Student: A phenylalanine on one of the target's helices meets several binder side chains at once, so I'll take my bearings from it. The target is GTP-dependent dephospho-CoA kinase from Thermoproteaceae, and the binder is a nanobody.

Target sequence: MSETNHPRLILRSKRARALMALPFAISIPRDPPDSIMIARELFNDFKLSIIATVGDVVSLNVATYWRRPDLRVIDLNTRRGTVIQHSDMDGVVYRVRNERSTLSYESFNIMRSAYANVLSGNRVTIIVDGEEDLLAIPAVLEAPGNTGILYGLYTGYLVLIPAVNEYKILMLKLLTLLDRDECETLRNCNSVNNYGWKNS

Starting nanobody: QVQLVESGGGLVQAGGSLRLSCAASGFTISIYINAWYRQAPGKQRELVAAILPSGRTLYADFVKGRFTISRGNAKNTVYLQMNSLSVEDTAVYYCATFRPVGSLLQPDYWGQGTQVTVSS

This is the structural model for those sequences.
Amino acid sequence: MSETNHPRLILRSKRARALMALPFAISIPRDPPDSIMIARELFNDFKLSIIATVGDVVSLNVATYWRRPDLRVIDLNTRRGTVIQHSDMDGVVYRVRNERSTLSYESFNIMRSAYANVLSGNRVTIIVDGEEDLLAIPAVLEAPGNTGILYGLYTGYLVLIPAVNEYKILMLKLLTLLDRDECETLRNCNSVNNYGWKNS
Amino acid sequence: QVQLVESGGGLVQAGGSLRLSCAASGFTISIYINAWYRQAPGKQRELVAAILPSGRTLYADFVKGRFTISRGNAKNTVYLQMNSLSVEDTAVYYCATFRPVGSLLQPDYWGQGTQVTVSS
């Protein structure tokens, strides 16, 4: 009962929140359909042609108000605990297990294969047993450069990440810093030299 | 038990090439993100290149096609082929392995570094 108010997209860790709310990401503080219409305009502005969605709600909203995502990542728990129906389960389907607060190396391989199928003209669904939010990480890193990745924050914002090199590099650096979350501050991490933030 | 050992650094003339190697022991590198970082004197450590478990590669913009990261899975080794070197590339180069999210007991692994010095 201790976590009744947390949105499904943000479990409860500062790490997951930081990854989902990347400071350089484009946040759209509107409800659908307006949020989706703004995302569509931004896709045109950034010349993005591949839609990748992470999360059941955003995947449904994009399909409803714009078009079916080329790649969507959804979880099995939505089918058991929340009534969200995805009516267009055609195309290529992958299944991956991703335990809470983890991100398996398999998710990178599956994501690369998923984008290869997208580039071949297929629609792809990845069904996650476990935590699907963290698959935003390989969804960005493995994407072709003309891809926009969309996901929702617990705050209600829609987030767009263009998969250009700059965003991929920043996400990789952020992942490195988050592995050091046990260090609360830089001053408390005096003994942690090899991570590049105390001895530089 | 876990170790990353860089080699292949040295002194090279501008316009020259070097190939760095990072031999890993105690773990399988292909299931992690592997990266090369560099640190010039007085500067912050910066990402040079990374290779994902999938084999996809990423490069910092300053690389401009001059460097290539690769992985020899049979030799458990990550490579950085550096071509068209300039004085600005002078730095200590570090091999690093980033573990995906979820293991509190598996911190990042770093090598000791290998010096690359480019003379004009």

Tutor: That is the target's Phe108, which lies against the binder's Ile33, Pro53 and Pro100, one from each CDR loop. Numbering runs sequentially along each chain, without an antibody scheme. All the structures and binding outcomes we discuss are computed, not measured.

Student: Tell me whether asparagine in place of Ile33, with methionine in place of Phe98, leaves the nanobody binding better or worse.

Tutor: Worse, by prediction. Ile33 rests on the target's Phe108 and Leu172, and Phe98 on its Leu175 and Thr176. The variant has no reliable pose. A polar amide may suit that greasy patch poorly, but the two replacements can't be judged separately.

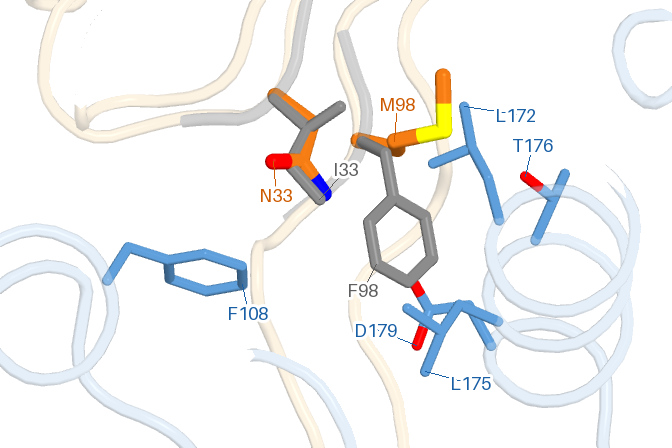
Asparagine in place of Ile33 and methionine in place of Phe98, overlaid on the earlier pose, with old side chains gray, new ones orange, and target residues including Phe108, Leu172 and Leu175 blue. Only one of the repeated predictions is pictured each time, with dashes for its possible hydrogen bonds; the text goes by what most predictions agree on, which may be fewer bonds.

Student: Would glutamate in place of Gln106 be a gain or a loss for binding?

Tutor: Neither one, as modelled. This CDR3 position makes no lasting contact with either side chain. The pose shifts, and the binder's Val101 trades a backbone hydrogen bond with the target's Leu103 for packing against it. The starting nanobody remains the working design.

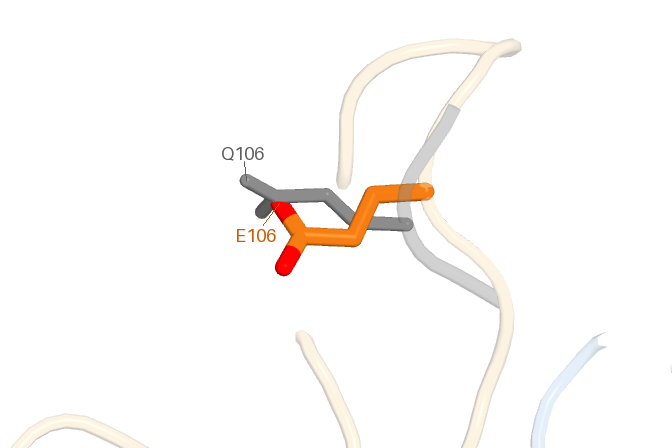
Glutamate in place of Gln106, with the old binder overlaid on the new pose and no target residue near enough to draw.

Student: Does isoleucine in place of Ser54 leave binding unchanged?

Tutor: No, predicted binding goes down. Ser54, in CDR2, lies against the target's Arg112, makes a backbone hydrogen bond with it, and also hydrogen-bonds to its Glu142. The variant can't be placed confidently, but a bulky side chain with no hydroxyl plausibly fits this polar spot badly.

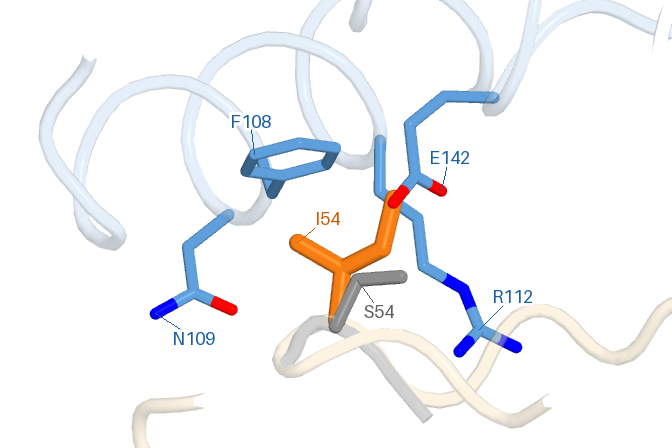
Isoleucine in place of Ser54, overlaid on the earlier pose beside the target's Phe108, Arg112 and Glu142.

Student: Is the variant with valine in place of Pro53 and glutamine in place of Leu104 an upgrade or a downgrade?

Tutor: A predicted downgrade. Pro53 nestles against the target's Tyr105 and Phe108, while Leu104 in CDR3 has no regular partner. That makes losing the proline the likelier cause, though there is no trustworthy new pose to check.

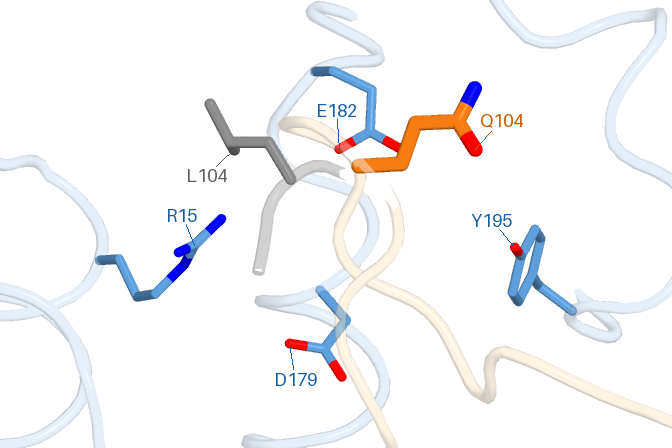
Glutamine in place of Leu104, overlaid on the earlier pose with the target's Arg15, Asp179, Glu182 and Tyr195.

Student: Does tyrosine in place of Phe98, with leucine in place of Val101, improve affinity?

Tutor: No, computed affinity drops. In CDR3, Phe98 contacts the target's Leu175 and Thr176, and Val101 bonds backbone to backbone with its Leu103. Both replacements add bulk, so crowding is possible, but the variant's placement is too uncertain to tell.

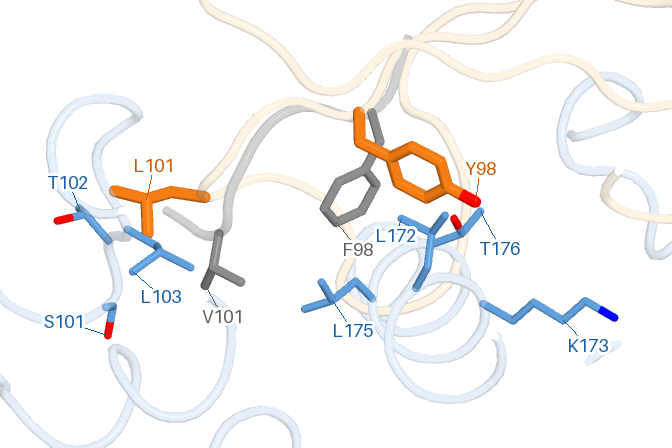
Tyrosine in place of Phe98 and leucine in place of Val101, overlaid on the earlier pose near the target's Leu103, Leu175 and Thr176.

Student: Tell me whether glycine in place of Pro53 makes binding better or worse.

Tutor: Worse, the prediction says, and no clear pose emerges. Glycine removes the ring that sits against the target's Tyr105 and Phe108 and loosens the backbone. Lost packing, a floppier CDR2, or both could be responsible.

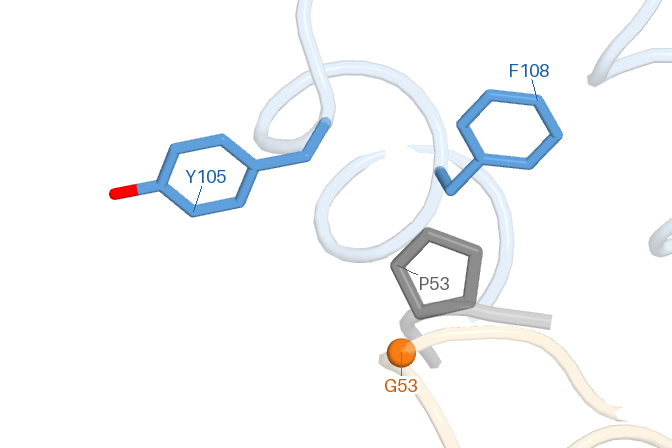
Glycine in place of Pro53, overlaid on the earlier pose beside the target's Tyr105 and Phe108.

Student: Would glycine in place of Ser54, with phenylalanine in place of Tyr59, be a gain or a loss?

Tutor: A predicted loss, with no dependable pose. Each CDR2 replacement removes a hydroxyl. Tyr59 bonds to the target's Asn165 through backbone, which phenylalanine keeps, so suspicion falls more on disturbing the serine's contacts with the target's Arg112 and Glu142.

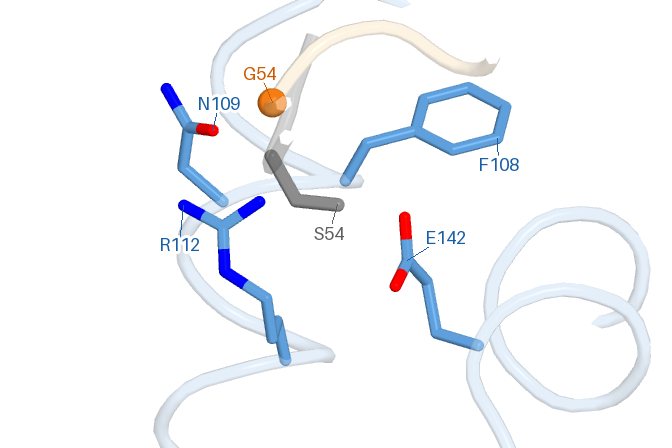
Glycine in place of Ser54, with the target's Phe108, Asn109, Arg112 and Glu142.

Student: Does asparagine in place of Arg56 leave binding unchanged?

Tutor: No, modelled binding goes up. Arg56 in CDR2 forms a salt bridge with the target's Glu142, but sits near its positively charged Arg112 and Lys168. In a shifted pose, neutral asparagine hydrogen-bonds to both Arg112 and Glu142. Relief from repulsion may outweigh the lost salt bridge. This becomes the working design.

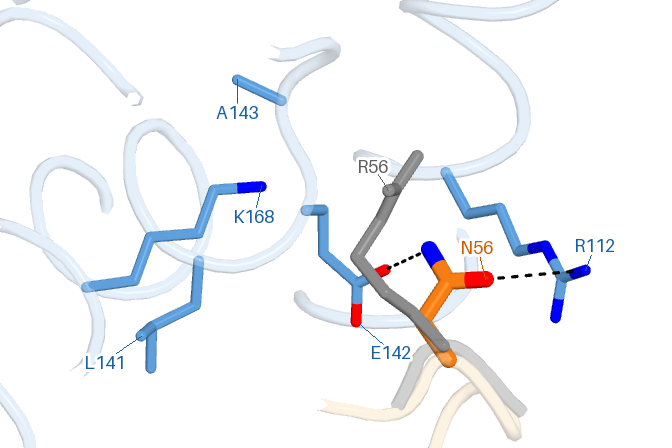
Asparagine in place of Arg56, with the target's Arg112, Glu142 and Lys168.

Student: Is leucine in place of Pro100, with alanine in place of Asp108, an upgrade or a downgrade?

Tutor: An upgrade, as computed. Pro100 now touches the target's Leu103 and Phe108, and leucine keeps only Leu103 as the pose moves. The binder's Asp108 just grazes the target's Val192, whereas alanine makes a backbone hydrogen bond to its Asp179. Removing a negative charge near that aspartate may help, but neither CDR3 replacement is tested alone. Both carry forward.

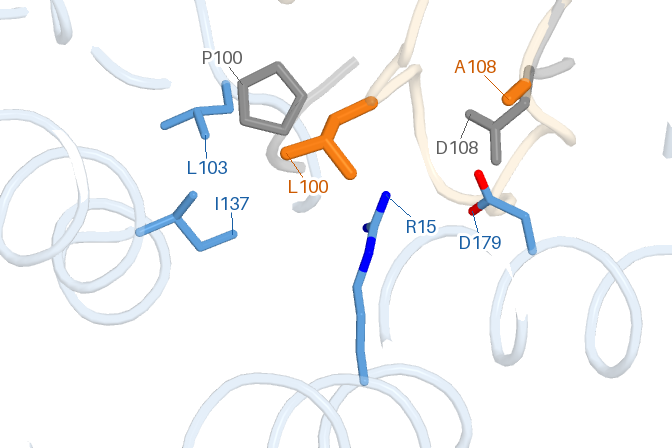
Leucine in place of Pro100 and alanine in place of Asp108, with the old binder overlaid on the new pose near the target's Leu103 and Asp179.

Student: Take arginine in place of Asn56, valine in place of Phe98, proline in place of Leu104 and glutamate in place of Gln106. Does affinity improve?

Tutor: Yes, predicted affinity improves. Arg56 regains its salt bridge to the target's Glu142, though again near its Arg112. Val98 keeps the contacts with the target's Leu175 and Thr176, while Pro104 and Glu106 only brush the surface.

The pose shifts: the binder's Leu47 and Ala50 take over from Ile33 against the target's Leu172, and Ser54 reaches the target's Phe108. Perhaps the smaller valine lets the nanobody settle differently, but no single replacement can take credit, especially as asparagine beats arginine when compared alone. All four enter the working design.

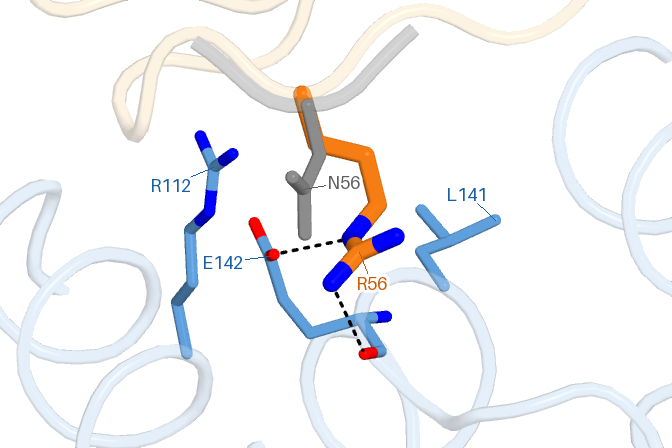
Arginine in place of Asn56, with the target's Arg112, Leu141 and Glu142.

Student: Is binding better or worse with proline in place of Ile31, aspartate in place of Leu52, leucine in place of Arg56 and threonine in place of Ala108?

Tutor: Far worse, by prediction, with no credible pose. In the working design, Ile31 meets the target's Tyr105, Ala108 its Thr176, and Leu52 its Phe108, Leu141 and Glu142. Aspartate would put a charge against hydrophobic residues and another acid, while leucine can't form Arg56's salt bridge. Both are plausible causes, though any of the four could contribute.

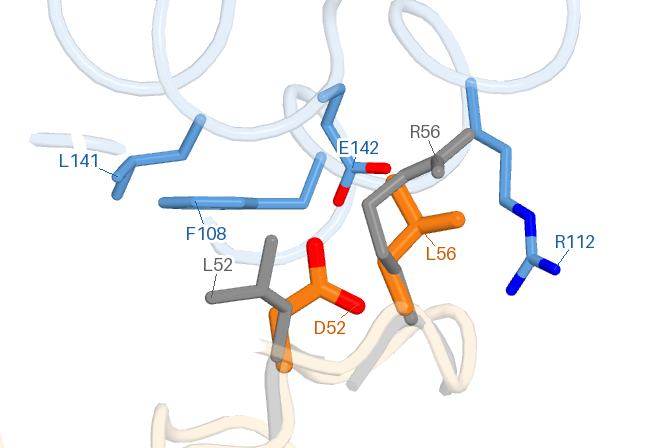
Leucine in place of Arg56 and aspartate in place of Leu52, overlaid on the earlier pose near the target's Phe108, Leu141 and Glu142.

Student: Would methionine in place of Ile31, tryptophan in place of Pro53, glutamine in place of Pro104 and serine in place of Pro107 be a gain or a loss?

Tutor: A large predicted loss. Tryptophan keeps the target's Tyr105 and Phe108 and adds its Arg8, Leu9 and Ser104, but the pose moves. Binder residue 31 leaves Tyr105 for the target's Pro7, Gln104 finds no stable partner, and Ser107 only skims the target's Asp179, where proline packs. The binder's Tyr37 also loses its hydrogen bond and packing with the target's Thr176. The big ring may gain local contacts at the expense of the overall fit, although it isn't tested alone.

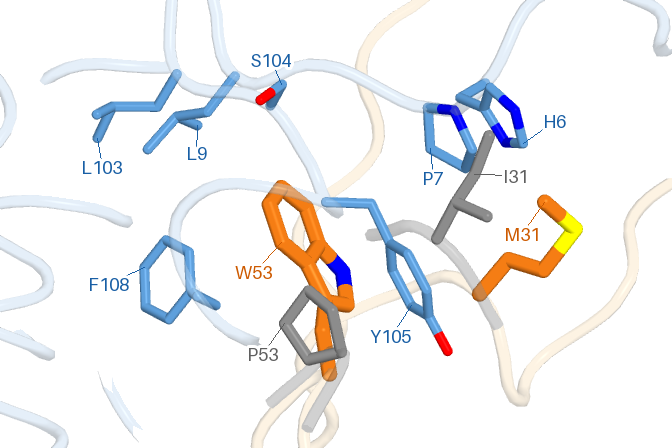
Tryptophan in place of Pro53 and methionine in place of Ile31, with the target's Pro7, Leu9, Tyr105 and Phe108.

Student: Does alanine in place of Ser54, with glutamine in place of Pro107, leave binding unchanged?

Tutor: No, expected binding goes down. Alanine keeps the serine's contacts with the target's Arg112, but loses the hydrogen bond to its Glu142 and the packing against its Phe108. Glutamine hardly reaches the target's Asp179, and the binder's Ala108 slips off the target's Thr176. This fits a role for the serine hydroxyl, though the proline may matter too.

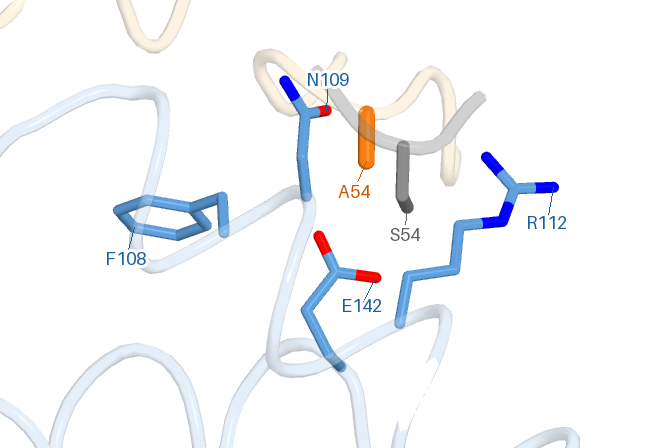
Alanine in place of Ser54, with the target's Phe108, Arg112 and Glu142.

Student: What about valine in place of Ala50, phenylalanine in place of both Leu58 and Val101, and tyrosine in place of Pro104: upgrade or downgrade?

Tutor: A steep downgrade, as modelled. Ala50 and Leu58 in CDR2 both sit against the target's Leu172, with Leu58 also on its Lys168, while Val101 and Pro104 make little contact. Larger side chains may overcrowd Leu172, but without a reliable pose that is conjecture.

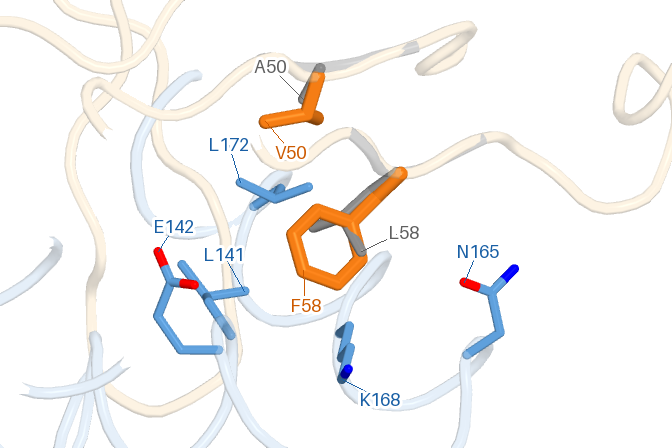
Phenylalanine in place of Leu58 and valine in place of Ala50, overlaid on the earlier pose near the target's Lys168 and Leu172.

Student: Does valine in place of Ile29 improve affinity?

Tutor: No, predicted affinity is about steady. Neither side chain at this CDR1 position holds a target contact. The pose shifts and the binder's Arg45 no longer sits close to the target's Arg180, without evident benefit. The working design keeps isoleucine.

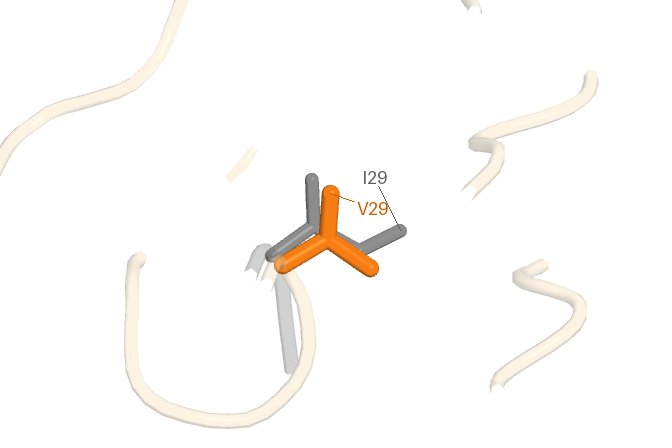
Valine in place of Ile29, with no target residue near enough to draw.

Student: Which design comes out best overall?

Tutor: The one with valine in place of Phe98, leucine in place of Pro100, proline in place of Leu104, glutamate in place of Gln106 and alanine in place of Asp108. It is predicted to bind far better than the start, and every net change lies in CDR3.

Final nanobody: QVQLVESGGGLVQAGGSLRLSCAASGFTISIYINAWYRQAPGKQRELVAAILPSGRTLYADFVKGRFTISRGNAKNTVYLQMNSLSVEDTAVYYCATVRLVGSPLEPAYWGQGTQVTVSS

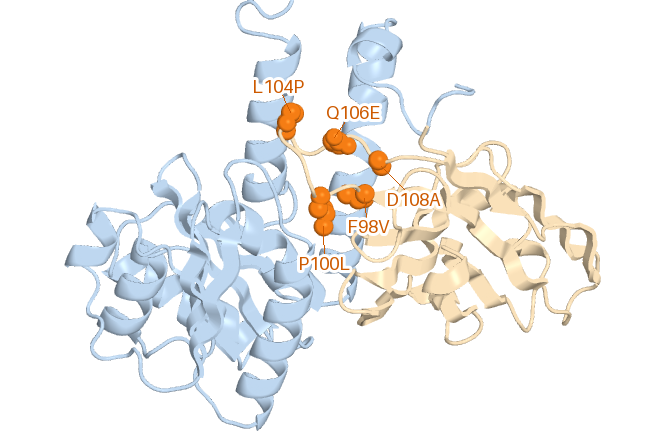
The whole final complex, with the target pale blue, the binder pale orange and side chains that differ from the start as orange spheres.

Student: So what does this target want from a binder?

Tutor: The predictions favor modestly sized hydrophobic side chains against its helices. The binder's Ile31, Ile33, Leu52, Pro53 and Leu100 cover the patch around the target's Tyr105 and Phe108. The binder's Leu47, Ala50 and Leu58 surround the target's Leu172. Val98, Pro107 and Ala108, with framework residues Tyr37 and Trp110, line the target's stretch from Leu175 to Asp179.

Beside the target's Arg112 and Glu142, they favor polar partners: serine at binder position 54, and asparagine or arginine at 56. They argue against giving up Pro53's ring or Ser54's hydroxyl. More tentatively, since those replacements come in groups, they disfavor polar side chains at binder positions 33 and 52 and extra bulk at 50, 58 and 98.